# Shaping a minibinder against a cobra phospholipase

The binder covered a surface of basic phospholipase A2 1 from Naja melanoleuca where the N-terminal helix meets a loop rich in aromatic and aliphatic side chains. The starting design, a 94-residue minibinder, laid two helices across this patch. All structures and outcomes here are a model's predictions, plausible but untested by experiment.

Target sequence: NLYQFKNMIHCTVPNRPWWHFANYGCYCGRGGKGTPVDDLDRCCQIHDKCYDEAEKISGCWPYIKTYTYESCQGTLTCKDGGKCAASVCDCDRVAANCFARATYNDKNYNIDFNARCQ

Starting binder sequence: SEESREELAFNFDVIRAMVAAGEIDPDRLQEAFRQLHDDFVDPDDDEFREAFARIMRRAREMSPEELIDEAEALFIDHGLAPTPEERRELARRQ

Predicted complex (target, then binder):
């Protein structure tokens, strides 16, 4: 669920508040179209697509589905055997690690979505 | 646990945001609450199950906002989610 994703982000990017990733570029947060503005936005695009695939599983709601994982004691590790929980956890784990490797460009926070995400 | 209570509160905030955005229909809203029941409530808690079933039977008679409020109140009354006072206290620690 998104609480767990927030904690994964805190684990991999401890020096930046999680809400900085909730309104960034064209894909981080509620966005979902246009050309990604940078590598961080590409992380979010991949994550959005990963959630779209998970939603095809019957009863699979990535925002609310609670999964089982180990956090911050060296590595993010997903523990579930069920398809939905395992898929959503993997989406979040990959994105949290992707965020850690990407440069955060302050200019891309809270962009004009309608003008720039065509 | 304290973390579980914070997580449940966060899930209610997410559901409220989805309703406010028009991104959740009534059937999906009820399924979201069933998922929270499955994930956060002891399967042997028959009292909670009965109270939850009573709310869900009336779900189509409520607005989405009323249903969210009734469902969260049930979780609060059973000690599974923070009270409004406890939420204010958590916010001060941020």
């Amino acid at each position: 669920n998104l609480y767990q994703f927030k904690n994964m982000i805190h684990c991999t990017v401890p020096n930046r508040p999680w809400w900085h990733f909730a309104n960034y570029g064209c894909y981080c947060g509620r966005g979902g179209k246009g050309t990604p503005v940078d590598d961080l936005d590409r992380c979010c695009q991949i994550h959005d697509k990963c959630y779209d695939e998970a939603e095809k599983i019957s009863g699979c709601w990535p925002y609310i589905k609670t999964y089982t994982y180990e956090s911050c004691q060296g590595t993010l590790t997903c523990k579930d055997g069920g398809k939905c929980a395992a898929s959503v956890c993997d989406c979040d784990r990959v994105a949290a690690n992707c965020f850690a490797r990407a440069t955060y460009n302050d200019k891309n926070y809270n962009i004009d979505f309608n003008a720039r995400c065509q | 646990s304290e973390e579980s209570r914070e997580e449940l509160a966060f899930n209610f905030d997410v559901i409220r945001a989805m309703v406010a955005a028009g991104e959740i229909d009534p059937d999906r809203l009820q399924e979201a609450f069933r998922q929270l029941h499955d994930d956060f409530v002891d399967p042997d808690d028959d009292e909670f199950r009965e109270a939850f079933a009573r709310i869900m039977r009336r779900a189509r008679e409520m607005s989405p906002e009323e249903l969210i409020d009734e469902a969260e109140a049930l979780f609060i009354d059973h000690g599974l989610a923070p009270t409004p006072e406890e939420r204010r206290e958590l916010a001060r620690r941020q």

The binder's first helix ran past target residues N1, L2 and Y3 toward Y63 and I64, while its second followed the target loop from W61 to T66. Each variant was made from the best design so far, called the template.

## Across the two helices

The first variant combined F10V, N11L and V19A. Binder F10 had rested against the target's L2, Y3, K6 and W18, N11 had grazed the target's N1, Y63 and I64, and V19 had made no lasting contact. The set was predicted to be harmful and was dropped. V10 reached only target Y3, and L11 met target N1 and I64. Losing the broad ring was a plausible cause, though the swaps were not separated.

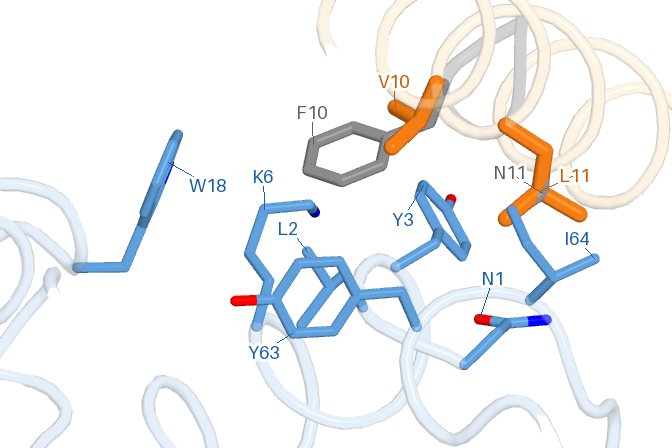
F10V and N11L near target N1, L2, Y3, K6, W18, Y63 and I64, with old side chains gray, new ones orange and target residues blue. These views use one predicted model apiece and draw its polar contacts as dashes; the description keeps to bonds found in a majority of the models.

Next came E7M, E23W and R28Y. On the target, binder E7 had hydrogen-bonded to N1 and touched Y3, binder E23 had formed a salt bridge with R30, and binder R28 had leaned on W61. These swaps were expected to hurt, so the template stood. The binder shifted, placing M7 against target N1, Y3, Q4 and T66, and W23 against target R30. Y28 hydrogen-bonded to target E55 and touched the loop. The lost salt bridge or the displacement may have outweighed these gains.

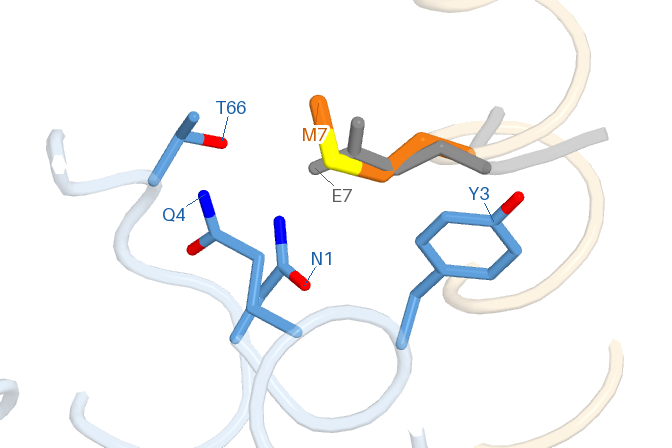
E7M beside target N1, Y3, Q4 and T66.

I24F altered a binder loop residue that lay against target W61. It was predicted to be harmless but no improvement, and was not kept. The phenylalanine touched the same tryptophan, its extra bulk finding no new partner.

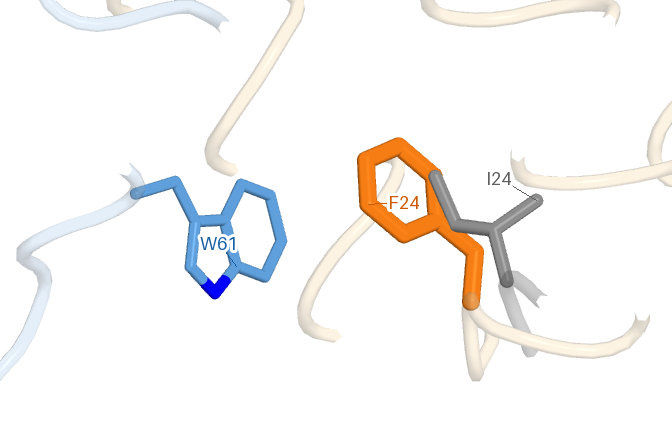
I24F beside target W61.

## Around the target's N-terminus

E7M was then tried alone, replacing the glutamate that bonded to target N1 and touched Y3. Predicted to be helpful, this variant became the template. M7 lay against target N1, Y3 and Q4, and binder D39 gained a salt bridge with target K65. A flexible nonpolar chain probably covered this patch better than a carboxylate, which is costly to remove from water.

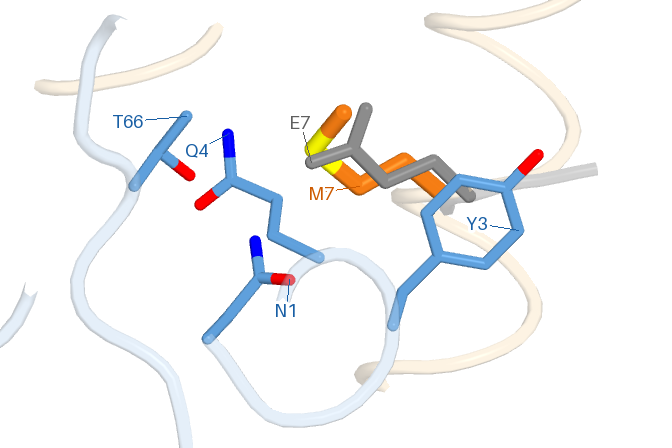
E7M among target N1, Y3, Q4 and T66.

N11Y, M18W and R28I followed together. N11 had skimmed target N1, Y63, I64 and T66, M18 had touched target W61 and Y63, and R28 had rested on target W61. The prediction was that they would hurt greatly, and they were discarded. The model could not place the binder reliably. Two larger rings might have crowded the interface, but no dependable contacts showed this.

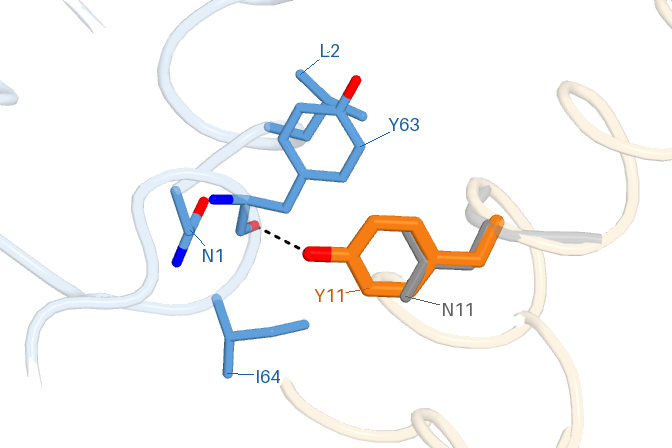
N11Y near target N1, L2, Y63 and I64, with the old binder laid onto the new pose.

N11L changed only that lightly engaged asparagine. It was expected to help slightly and was carried forward. L11 settled against target N1, although binder V14 lost target Y63. Leucine may have offered a little more nonpolar surface without much added bulk.

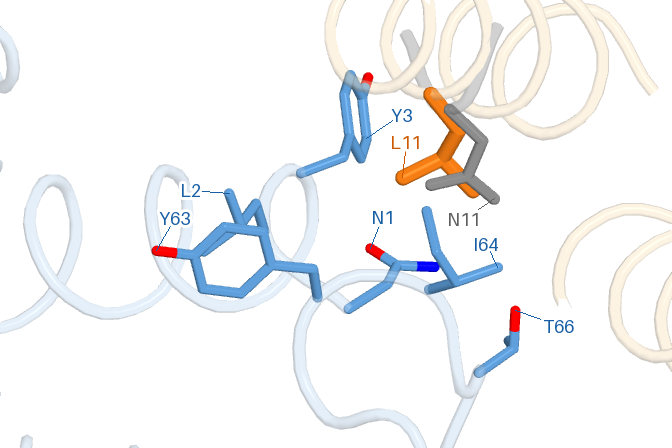
N11L among target N1, L2, Y3, Y63, I64 and T66.

## Along the target loop

The next variant carried V19A, E31S and F40H. V19 had no steady partner, while E31 had brushed target G59 and F40 had brushed target T66. Together the swaps were predicted to be helpful, and all three entered the template. H40 sat against target T66 and hydrogen-bonded to it, while binder D39 gave up a hydrogen bond to that residue and moved against target K65. Neither A19 nor S31 held a contact. Pairing histidine with a polar threonine was the likeliest benefit, although it was never tested alone.

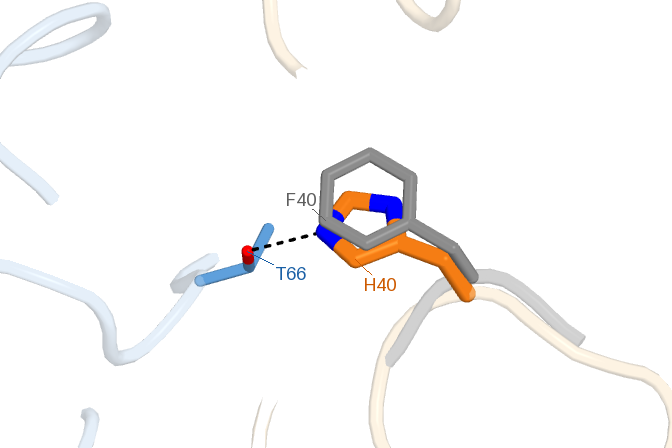
F40H beside target T66.

A32I enlarged an alanine that touched target W61. Its predicted effect was neutral, leaving the template unchanged. I32 reached both W61 and I64 on the target, but binder F10 lost target K6 and W18, so gains at the loop may have been offset elsewhere.

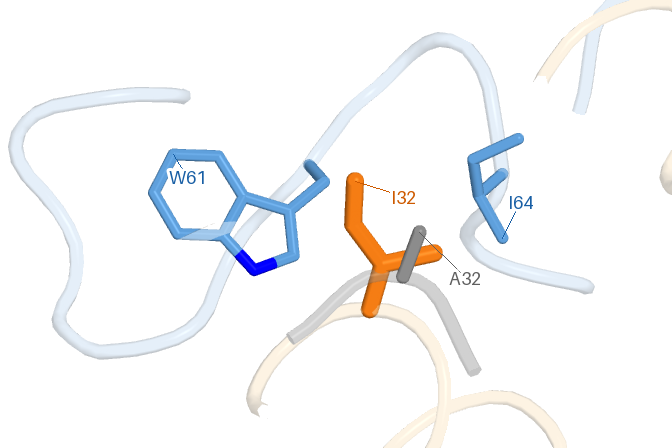
A32I with target W61 and I64.

R28K replaced an arginine that by now formed a salt bridge with target E55 as well as lying on W61. The swap was expected to hurt badly and was set aside. No trustworthy pose emerged, so the contacts could not explain why a change that preserved the charge cost so much.

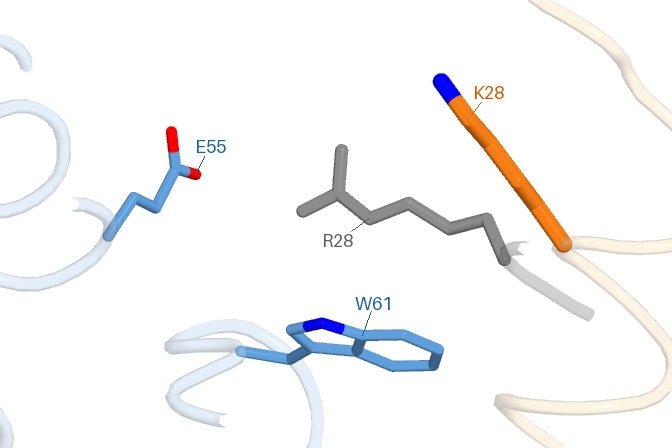
R28K with target E55 and W61.

## The aromatic patches

M7W, F10I and R28F were made at once. M7 had covered target N1, Y3, Q4 and T66, F10 had spanned target L2, Y3, K6 and W18, and R28 had engaged target E55 and W61. This combination was predicted to be very harmful and was not retained. The binder's position became uncertain, perhaps because three well-connected side chains were disturbed together.

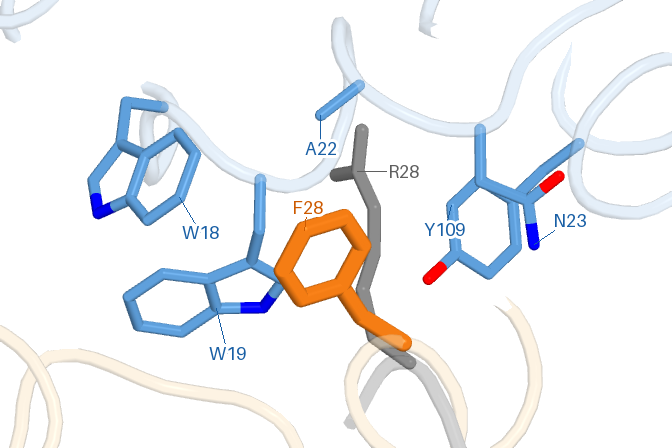
R28F near target W18, W19, A22, N23 and Y109, with the old binder laid onto the new pose.

F10M changed just the ring that spanned target L2, Y3, K6 and W18. It was expected to hurt, and phenylalanine stayed. Methionine held target L2 and Y3 but missed K6 and W18. As with valine earlier, the likely shortcoming was the lack of a wide, rigid face.

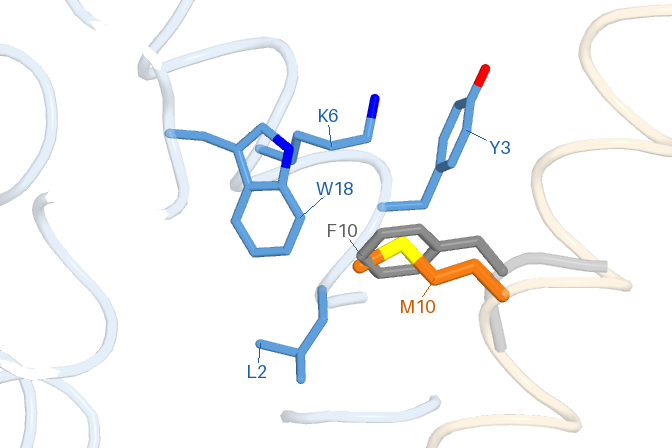
F10M among target L2, Y3, K6 and W18.

## Where the loop meets the N-terminus

D39Q replaced an aspartate that lay against target K65 and T66, forming a salt bridge with the lysine and a hydrogen bond to the threonine's backbone. The change was predicted to be harmful and was left out. Q39 hydrogen-bonded to target T66 and the backbone of I64, but these neutral bonds apparently could not replace the charge pair.

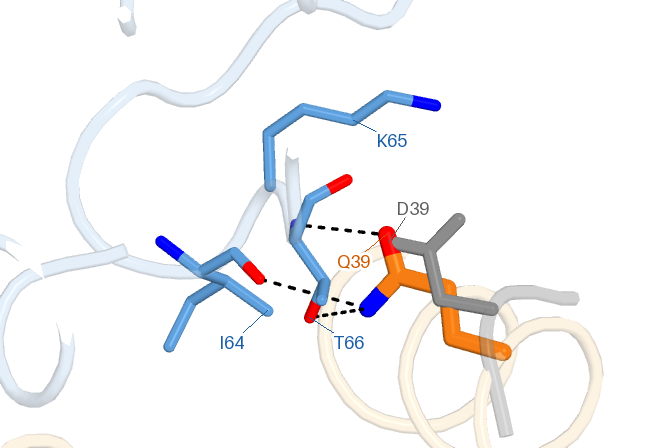
D39Q with target I64, K65 and T66.

Another variant joined M7E, L11N and D46V. M7 had covered target N1, Y3, Q4 and T66, L11 had touched target N1, and D46 had no stable contact. These swaps were expected to hurt severely, so the template was kept. E7 bonded to target N1 and touched Y3, N11 met target I64, and V46 found no partner. Undoing two individually helpful nonpolar swaps probably accounted for much of the loss.

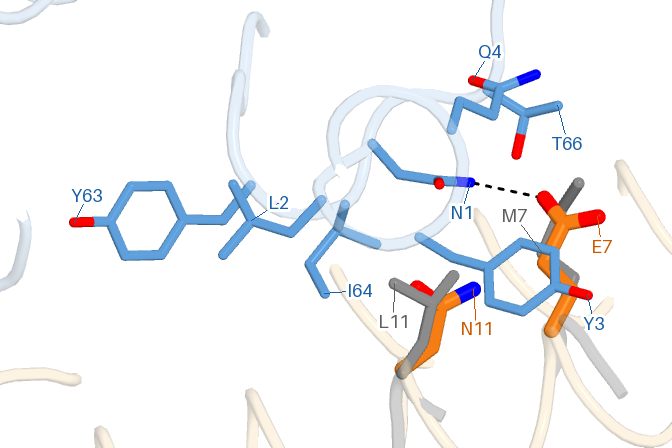
M7E and L11N among target N1, L2, Y3, Q4, Y63, I64 and T66.

R28K, A32I and D44G were then combined. R28 had engaged target E55 and W61, A32 had touched target W61, and D44, in a binder loop, had no steady partner. The trio was predicted to be helpful and became the template. K28 lay on target W61 without the salt bridge, I32 spanned target W61 and I64, and binder L11 and V14 also gained target I64. Since R28K alone had been very harmful and A32I neutral, the swaps seemed to depend on context. Glycine may have let the helices settle differently, but the contacts did not establish that.

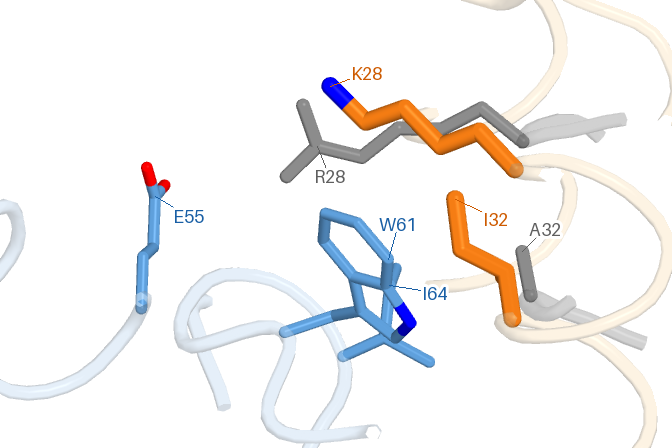
A32I and R28K with target E55, W61 and I64.

## The whole interface

That variant was the best overall and was predicted to be far better than the start. It carried E7M, N11L, V19A, R28K, E31S, A32I, F40H and D44G.

Final binder sequence: SEESREMLAFLFDVIRAMAAAGEIDPDKLQSIFRQLHDDHVDPGDDEFREAFARIMRRAREMSPEELIDEAEALFIDHGLAPTPEERRELARRQ

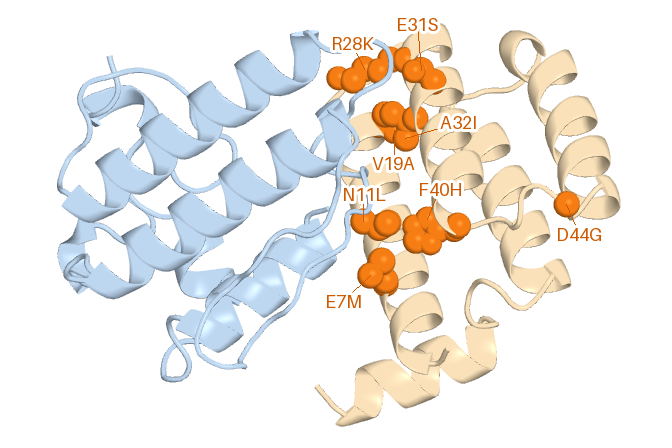
The final complex, with the target pale blue, the binder pale orange and side chains that differ from the start as orange spheres.

On the binder's first helix, the predictions favored a nonpolar face: methionine at 7 over target N1, Y3 and Q4, phenylalanine at 10 across target L2, Y3, K6 and W18, and, more mildly, leucine at 11. On the second helix they favored aspartate at 39 opposite target K65. Histidine at 40 beside target T66, and isoleucine at 32 with lysine at 28 around target W61, were favored only as parts of combinations.

The predictions argued against giving up the ring at binder position 10, returning 7 and 11 to polar residues, or neutralizing 39. Position 28 called for caution, since every variant that changed it fared worse except the one in which lysine arrived with A32I and D44G.